The starting design is an antibody Fv whose heavy and light loops sit across the strands of a WSC domain-containing protein from Russulales (the target sequence may be a single domain of it).

Target: MCSEECFGNQYRGCGHYVRIYYTGNRTDCGSPDCALSAAHRHKTTKVCSCSTVTYDQRRVINLFQEPCDDCKEAGYYDRGRRR

Starting design: VH: EVKLEESGGGLVQPGGSMKLSCAASGFTFSKTLMDWVRQSPEKGLEWVAEINSKENGYAIHYAESVKGRFTVSRDDSKSSVYLQMNSLRAEDTGIYYCSGNYGFYWGQGTLVTVSA VL: QVVLTQSPGIMSASPGEKVTITCSASSSVNEVYWFQQKPGTSPKLWIYSTSNLASGVPARFRGSGSGTSYSLTISRMEAEDAATYYCQQIYNYTRTFGGGTKLEIK

Predicted structure:
Amino acid sequence: MCSEECFGNQYRGCGHYVRIYYTGNRTDCGSPDCALSAAHRHKTTKVCSCSTVTYDQRRVINLFQEPCDDCKEAGYYDRGRRR
Amino acid sequence: EVKLEESGGGLVQPGGSMKLSCAASGFTFSKTLMDWVRQSPEKGLEWVAEINSKENGYAIHYAESVKGRFTVSRDDSKSSVYLQMNSLRAEDTGIYYCSGNYGFYWGQGTLVTVSA
Amino acid sequence: QVVLTQSPGIMSASPGEKVTITCSASSSVNEVYWFQQKPGTSPKLWIYSTSNLASGVPARFRGSGSGTSYSLTISRMEAEDAATYYCQQIYNYTRTFGGGTKLEIK
């Protein structure tokens, strides 16, 4: 899968990563079975069933020990410890 | 080409309400954090509100100065973000920018004037 | 809340001069962001994550710093660089801007 670089905050209290922005930097996976890769085998404009899925290459701006705000509002302190 | 186009600004009396809209194109809107930033001569640039993508739970945050009065929302099917402003005050006067990807994309702004 | 203080508030520079604009944070932050704004236009992202130039930004610009002290440097001032520059930081969910530095060409 091709990847896209992003930046966000990591919250150790709940385990969540909250993405803030993408940088525009991409990594081509080089797979002939990825529709988003330059190496994609179906180059002649045919619609195909090859994957169009990307994954995020995550960078961390801040590492917080607390839960994220959504988890705090839901009453979580650590995921799986309090509900 | 990325475009953000704000609309809905104008003149409103204190205590009034107004809804701003922002139409987006040229990027994957549904994966992108969207936010509102306002600008006035007195305060300069001031972040107002954000709404994250579906993947991030549509997480919403507000500046303390607008919390309880403003509501941000988005409609991914229309590639649009909205700011409902209630209980408007003179200090809310300014140019309101729609911003995408936390400042990588900006609209041209829409003027909101709150005056008696 | 983290307060960002920019210095100077206004400055002038002749073509070819080195320009340094500073941004001081009231408490330690991991990185800052810089925006350029010209009169009658919206802000533009200029430098992200302290030192990375946004797309289309001339190589004469440089961002640096850590902790509470950050700077934007122009190695050789050009007329098109005259603008207001804002620093910004992200702490948790809040976004804080500095008061801006207006850079004028002599």

Binder residues are marked H: (heavy) or L: (light), target residues have no prefix, and numbering runs sequentially along each chain. CDR-H1 and CDR-H2 gather around R19, CDR-H3 covers I20 to T23, and the light chain reaches Y21, I61, N62, F64, Y11 and D69. Every structure and verdict on binding here comes from computation, not experiment.

## L:Y33H

What happens when L:Y33, which packs against Y21 and hydrogen-bonds to it, becomes histidine? The variant is more likely to bind, by the model, and becomes the best design so far. L:H33 keeps the packing, while L:E31 now supplies the hydrogen bond to Y21. H:N56 also gains contact with V18, and L:I90 with I61. The smaller ring may let its neighbors settle closer.

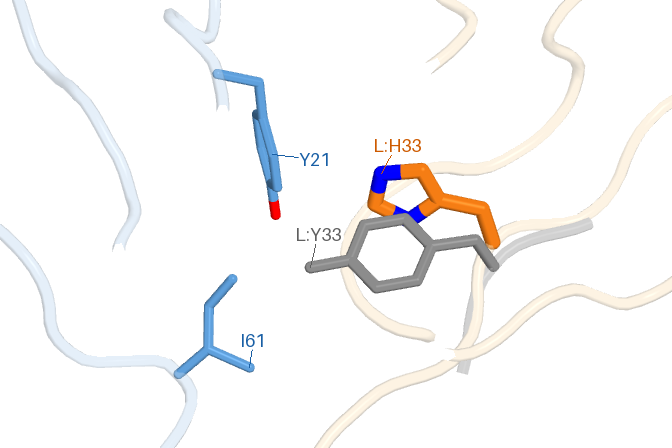
L:Y33H beside Y21 and I61, with the old side chain gray, the new one orange and target residues blue. The close-ups each come from a single predicted structure, whose polar contacts are dashed; only those that persist from model to model count as bonds in the text.

## H:S53E

H:S53 in CDR-H2 hydrogen-bonds to R19, so how does glutamate fare there? The mutation is predicted to weaken binding greatly, and no reliable pose emerges. Glutamate could pair with arginine, but H:E55 already does, and a longer, charged neighbor may crowd that pair.

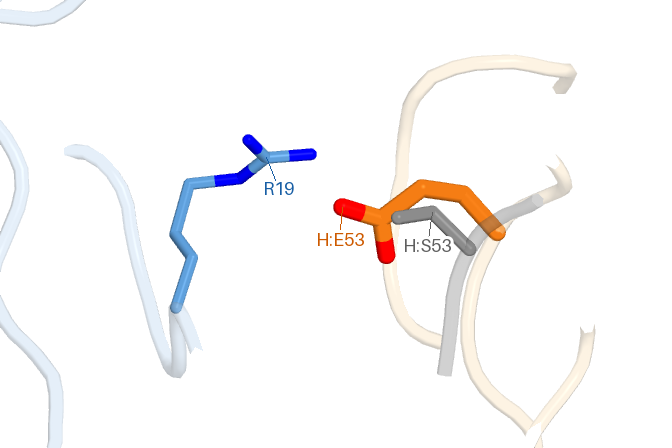
H:S53E near R19, overlaid on the earlier design's pose.

## H:Y102I

What does isoleucine do in place of H:Y102, the CDR-H3 ring lying on I20 and Y21? It is predicted to strengthen binding, and joins L:Y33H in the best design so far. H:I102 touches only Y21, while L:Y91 gains packing on N62. A compact hydrophobic side chain may fit better where the two chains meet the target.

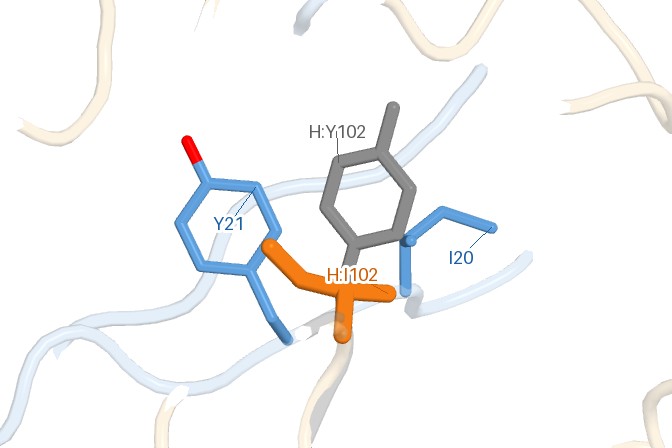
H:Y102I with I20 and Y21.

## L:Y48G

The framework residue L:Y48 rests on T23; what if glycine removes its side chain? Predicted binding is about the same, and the mutation is not kept. L:G48 has no stable target contact and L:N30 loses its packing on I61, but L:S49 gains a hydrogen bond to Y21. The T23 contact seems dispensable, or is compensated.

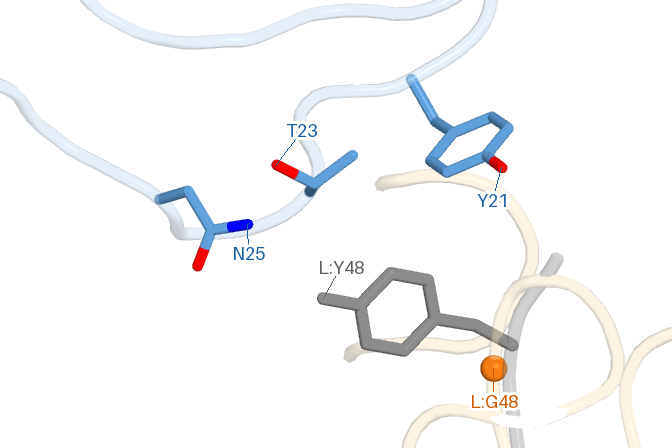
L:Y48G with Y21, T23 and N25.

## L:E31I

What follows when isoleucine replaces L:E31, which hydrogen-bonds to Y21 and packs against it and I61? By the model, this variant is far less likely to bind, and its placement is uncertain. Isoleucine offers packing but no side-chain hydrogen bond, so the Y21 hydroxyl may be left without a partner.

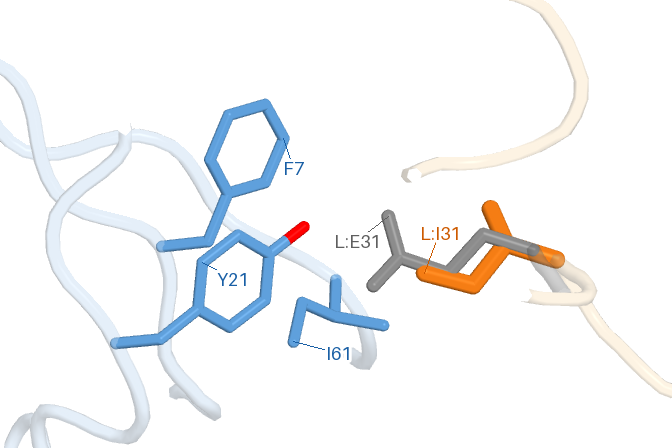
L:E31I near F7, Y21 and I61, overlaid on the earlier design's pose.

## H:N101P

H:N101 lies against Y21 and Y22 and hydrogen-bonds to the Y22 backbone; how does proline compare? Binding is predicted to weaken sharply, with no dependable pose. Proline lacks the polar side chain for that bond, and its ring may also distort CDR-H3.

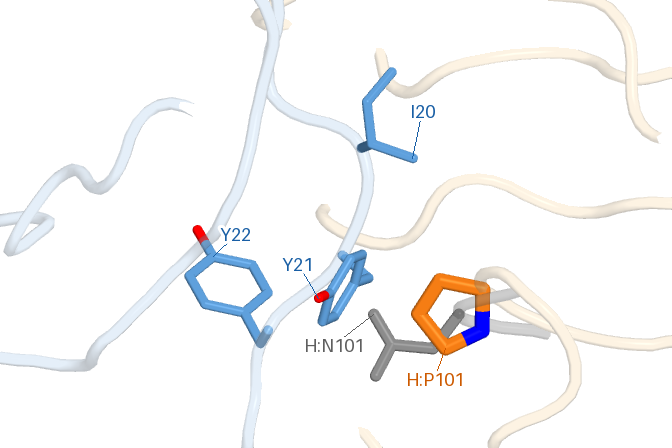
H:N101P near I20, Y21 and Y22, overlaid on the earlier design's pose.

## L:Y93F

L:Y93 packs on Y11 and D69 and hydrogen-bonds to Y11 and the D69 backbone, so what does phenylalanine change? Predicted binding hardly moves, and tyrosine stays. L:F93 loses both hydrogen bonds but keeps the packing, while H:N101 stops packing on Y22. The ring probably matters more than its hydroxyl.

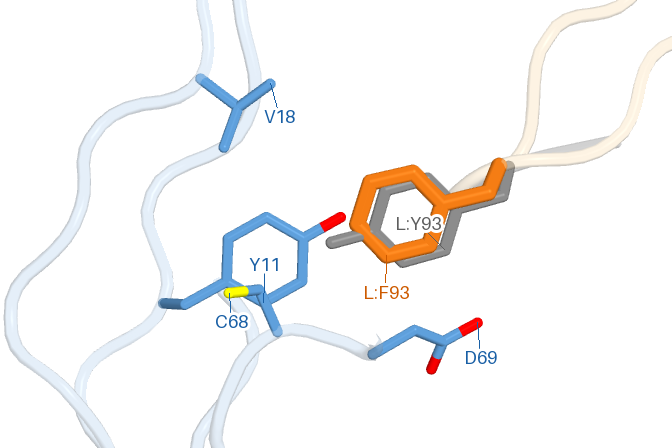
L:Y93F with Y11, V18, C68 and D69.

## H:N52R

How does arginine do in place of H:N52, which hydrogen-bonds to the R19 backbone? The model makes the variant much less likely to bind and cannot place it with confidence. Arginine may be too long for this close backbone contact, and it brings positive charge toward R19.

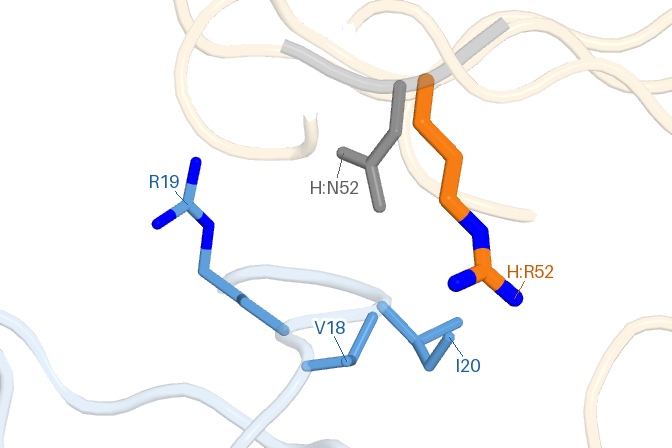
H:N52R with V18, R19 and I20.

## H:N101E

What about glutamate at H:N101, the residue that packs on Y21 and Y22 and bonds to the Y22 backbone? It is predicted to weaken binding and is dropped. H:E101 keeps all those contacts, and L:S49 gains one with F7, so the contacts do not explain the result. Partly burying a charge may be the cost.

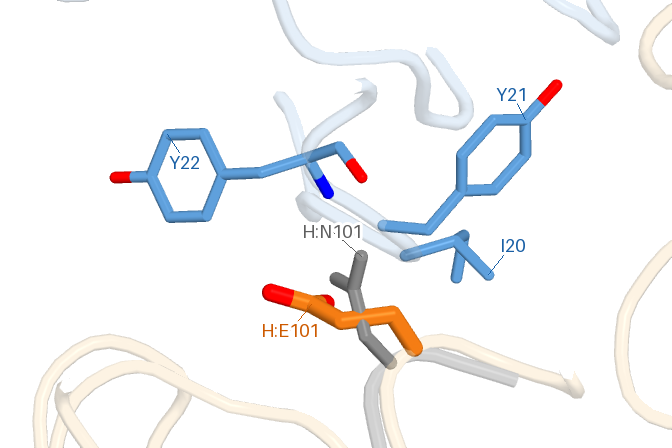
H:N101E with I20, Y21 and Y22.

## H:K31E

H:K31 in CDR-H1 hydrogen-bonds to R19 through its backbone; what does reversing its charge do? A large weakening of binding is predicted, with no trustworthy pose. A backbone bond could survive the swap, so that contact offers no explanation. Extra negative charge may be unwelcome in a region already holding H:E55 and the target's D56.

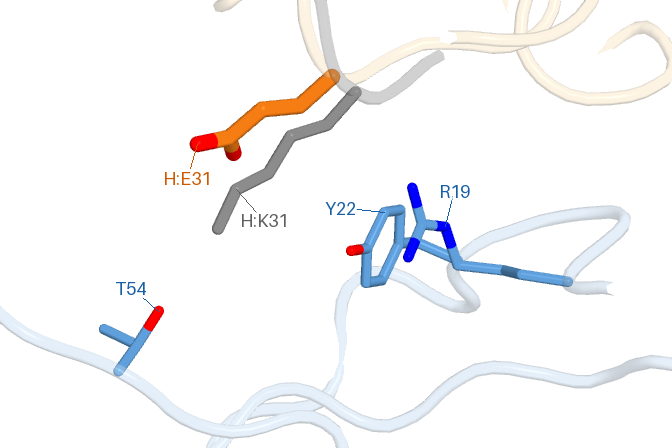
H:K31E near R19, Y22 and T54, overlaid on the earlier design's pose.

## H:L33F

H:L33 packs against I20, so how does a phenylalanine ring compare? The variant is less likely to bind, by the model, and leucine stays. H:F33 still touches I20 and gains no other partner. The contacts give no clear cause, though a wider, stiffer side chain may fit less well.

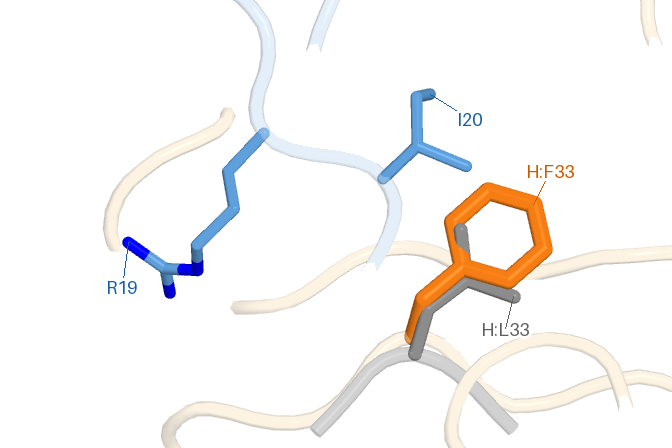
H:L33F with R19 and I20.

## L:I90L

What changes when L:I90, in CDR-L3 against I20, becomes its isomer leucine? Predicted binding is essentially level, so the mutation is not carried forward. L:L90 shifts to Y21, and H:I102 takes up contact with I20. These aliphatic side chains appear able to share the patch in more than one way.

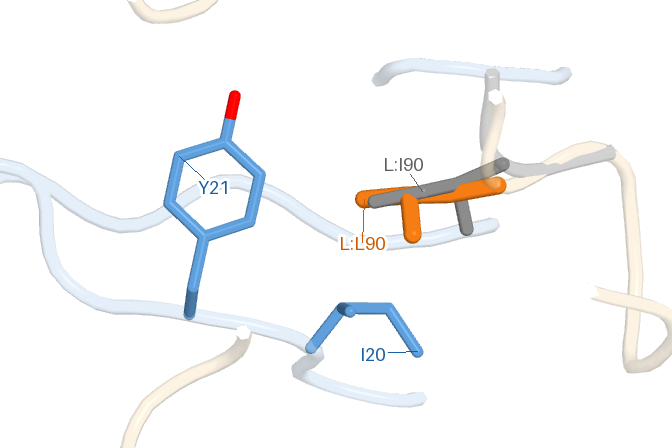
L:I90L with I20 and Y21.

## L:Y48K

What if L:Y48, the ring on T23, becomes lysine? This is predicted to weaken binding severely, leaving the pose unresolved. Since glycine is tolerated here, losing the ring is an unlikely cause. The added positive charge or long side chain is the more plausible problem.

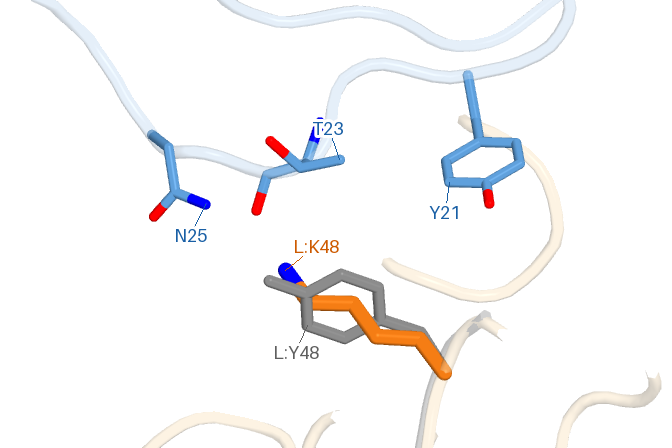
L:Y48K near Y21, T23 and N25, overlaid on the earlier design's pose.

## H:N101V

How does valine fare at H:N101, where asparagine meets both Y21 and Y22 and bonds to the Y22 backbone? By the model, the variant is far less likely to bind, and no convincing pose is found. Valine, like proline, cannot make that side-chain bond, while glutamate keeps it and suffers less. This suggests that the bond matters and a neutral polar group suits it best.

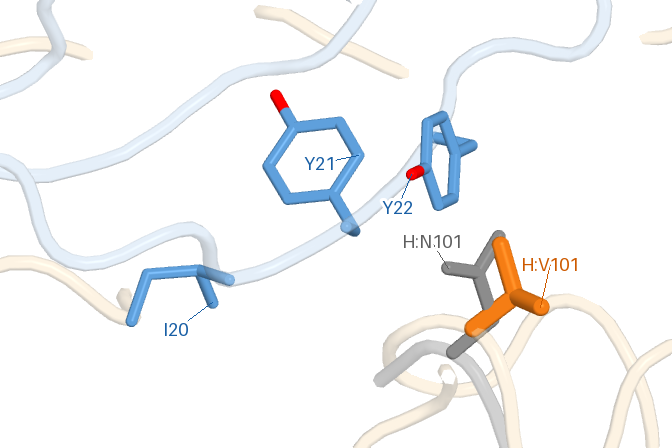
H:N101V near I20, Y21 and Y22, overlaid on the earlier design's pose.

## L:H33Y

L:H33 packs on Y21; what happens if it returns to tyrosine with H:I102 now in place? Binding is predicted to weaken markedly, so histidine stays. The antibody adopts a different pose in which L:Y33 only grazes V60. Tyrosine reaches Y21 in the starting design, so the benefit of H:Y102I appears to depend on histidine here.

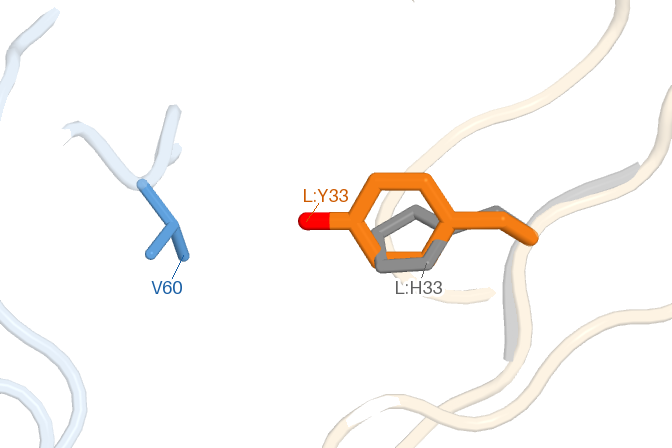
L:H33Y with V60, the earlier binder overlaid on the new pose.

## What the predictions favor

The best design overall carries L:Y33H and H:Y102I. It is far more likely to bind than the start, by the model, although its predicted interface is only moderately confident.

Final design: VH: EVKLEESGGGLVQPGGSMKLSCAASGFTFSKTLMDWVRQSPEKGLEWVAEINSKENGYAIHYAESVKGRFTVSRDDSKSSVYLQMNSLRAEDTGIYYCSGNIGFYWGQGTLVTVSA VL: QVVLTQSPGIMSASPGEKVTITCSASSSVNEVHWFQQKPGTSPKLWIYSTSNLASGVPARFRGSGSGTSYSLTISRMEAEDAATYYCQQIYNYTRTFGGGTKLEIK

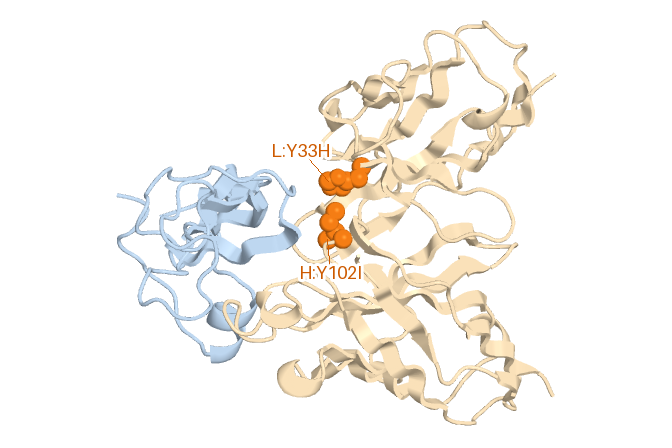
The final complex, with the target pale blue, the binder pale orange and side chains that differ from the start as orange spheres.

The interface centers on the target strand from R19 to Y22. Around Y21, the predictions favor histidine at L:33 together with isoleucine at H:102, a hydrogen-bonding glutamate at L:31, and a neutral asparagine at H:101 to meet the Y22 backbone. I20 suits aliphatic partners: leucine at H:33, and isoleucine or leucine at L:90. Around R19, they favor the small polar H:N52 and H:S53 beside the H:E55 salt bridge, with lysine kept at H:31.

Toward the edges, either tyrosine or phenylalanine at L:93 serves Y11 and D69, and L:48 can lose its ring. The predictions argue against new charges at H:52, H:53, H:101 or L:48, charge reversal at H:31, bulky rings at H:33 or L:33, and nonpolar replacements for the hydrogen-bonding side chains at L:31 and H:101.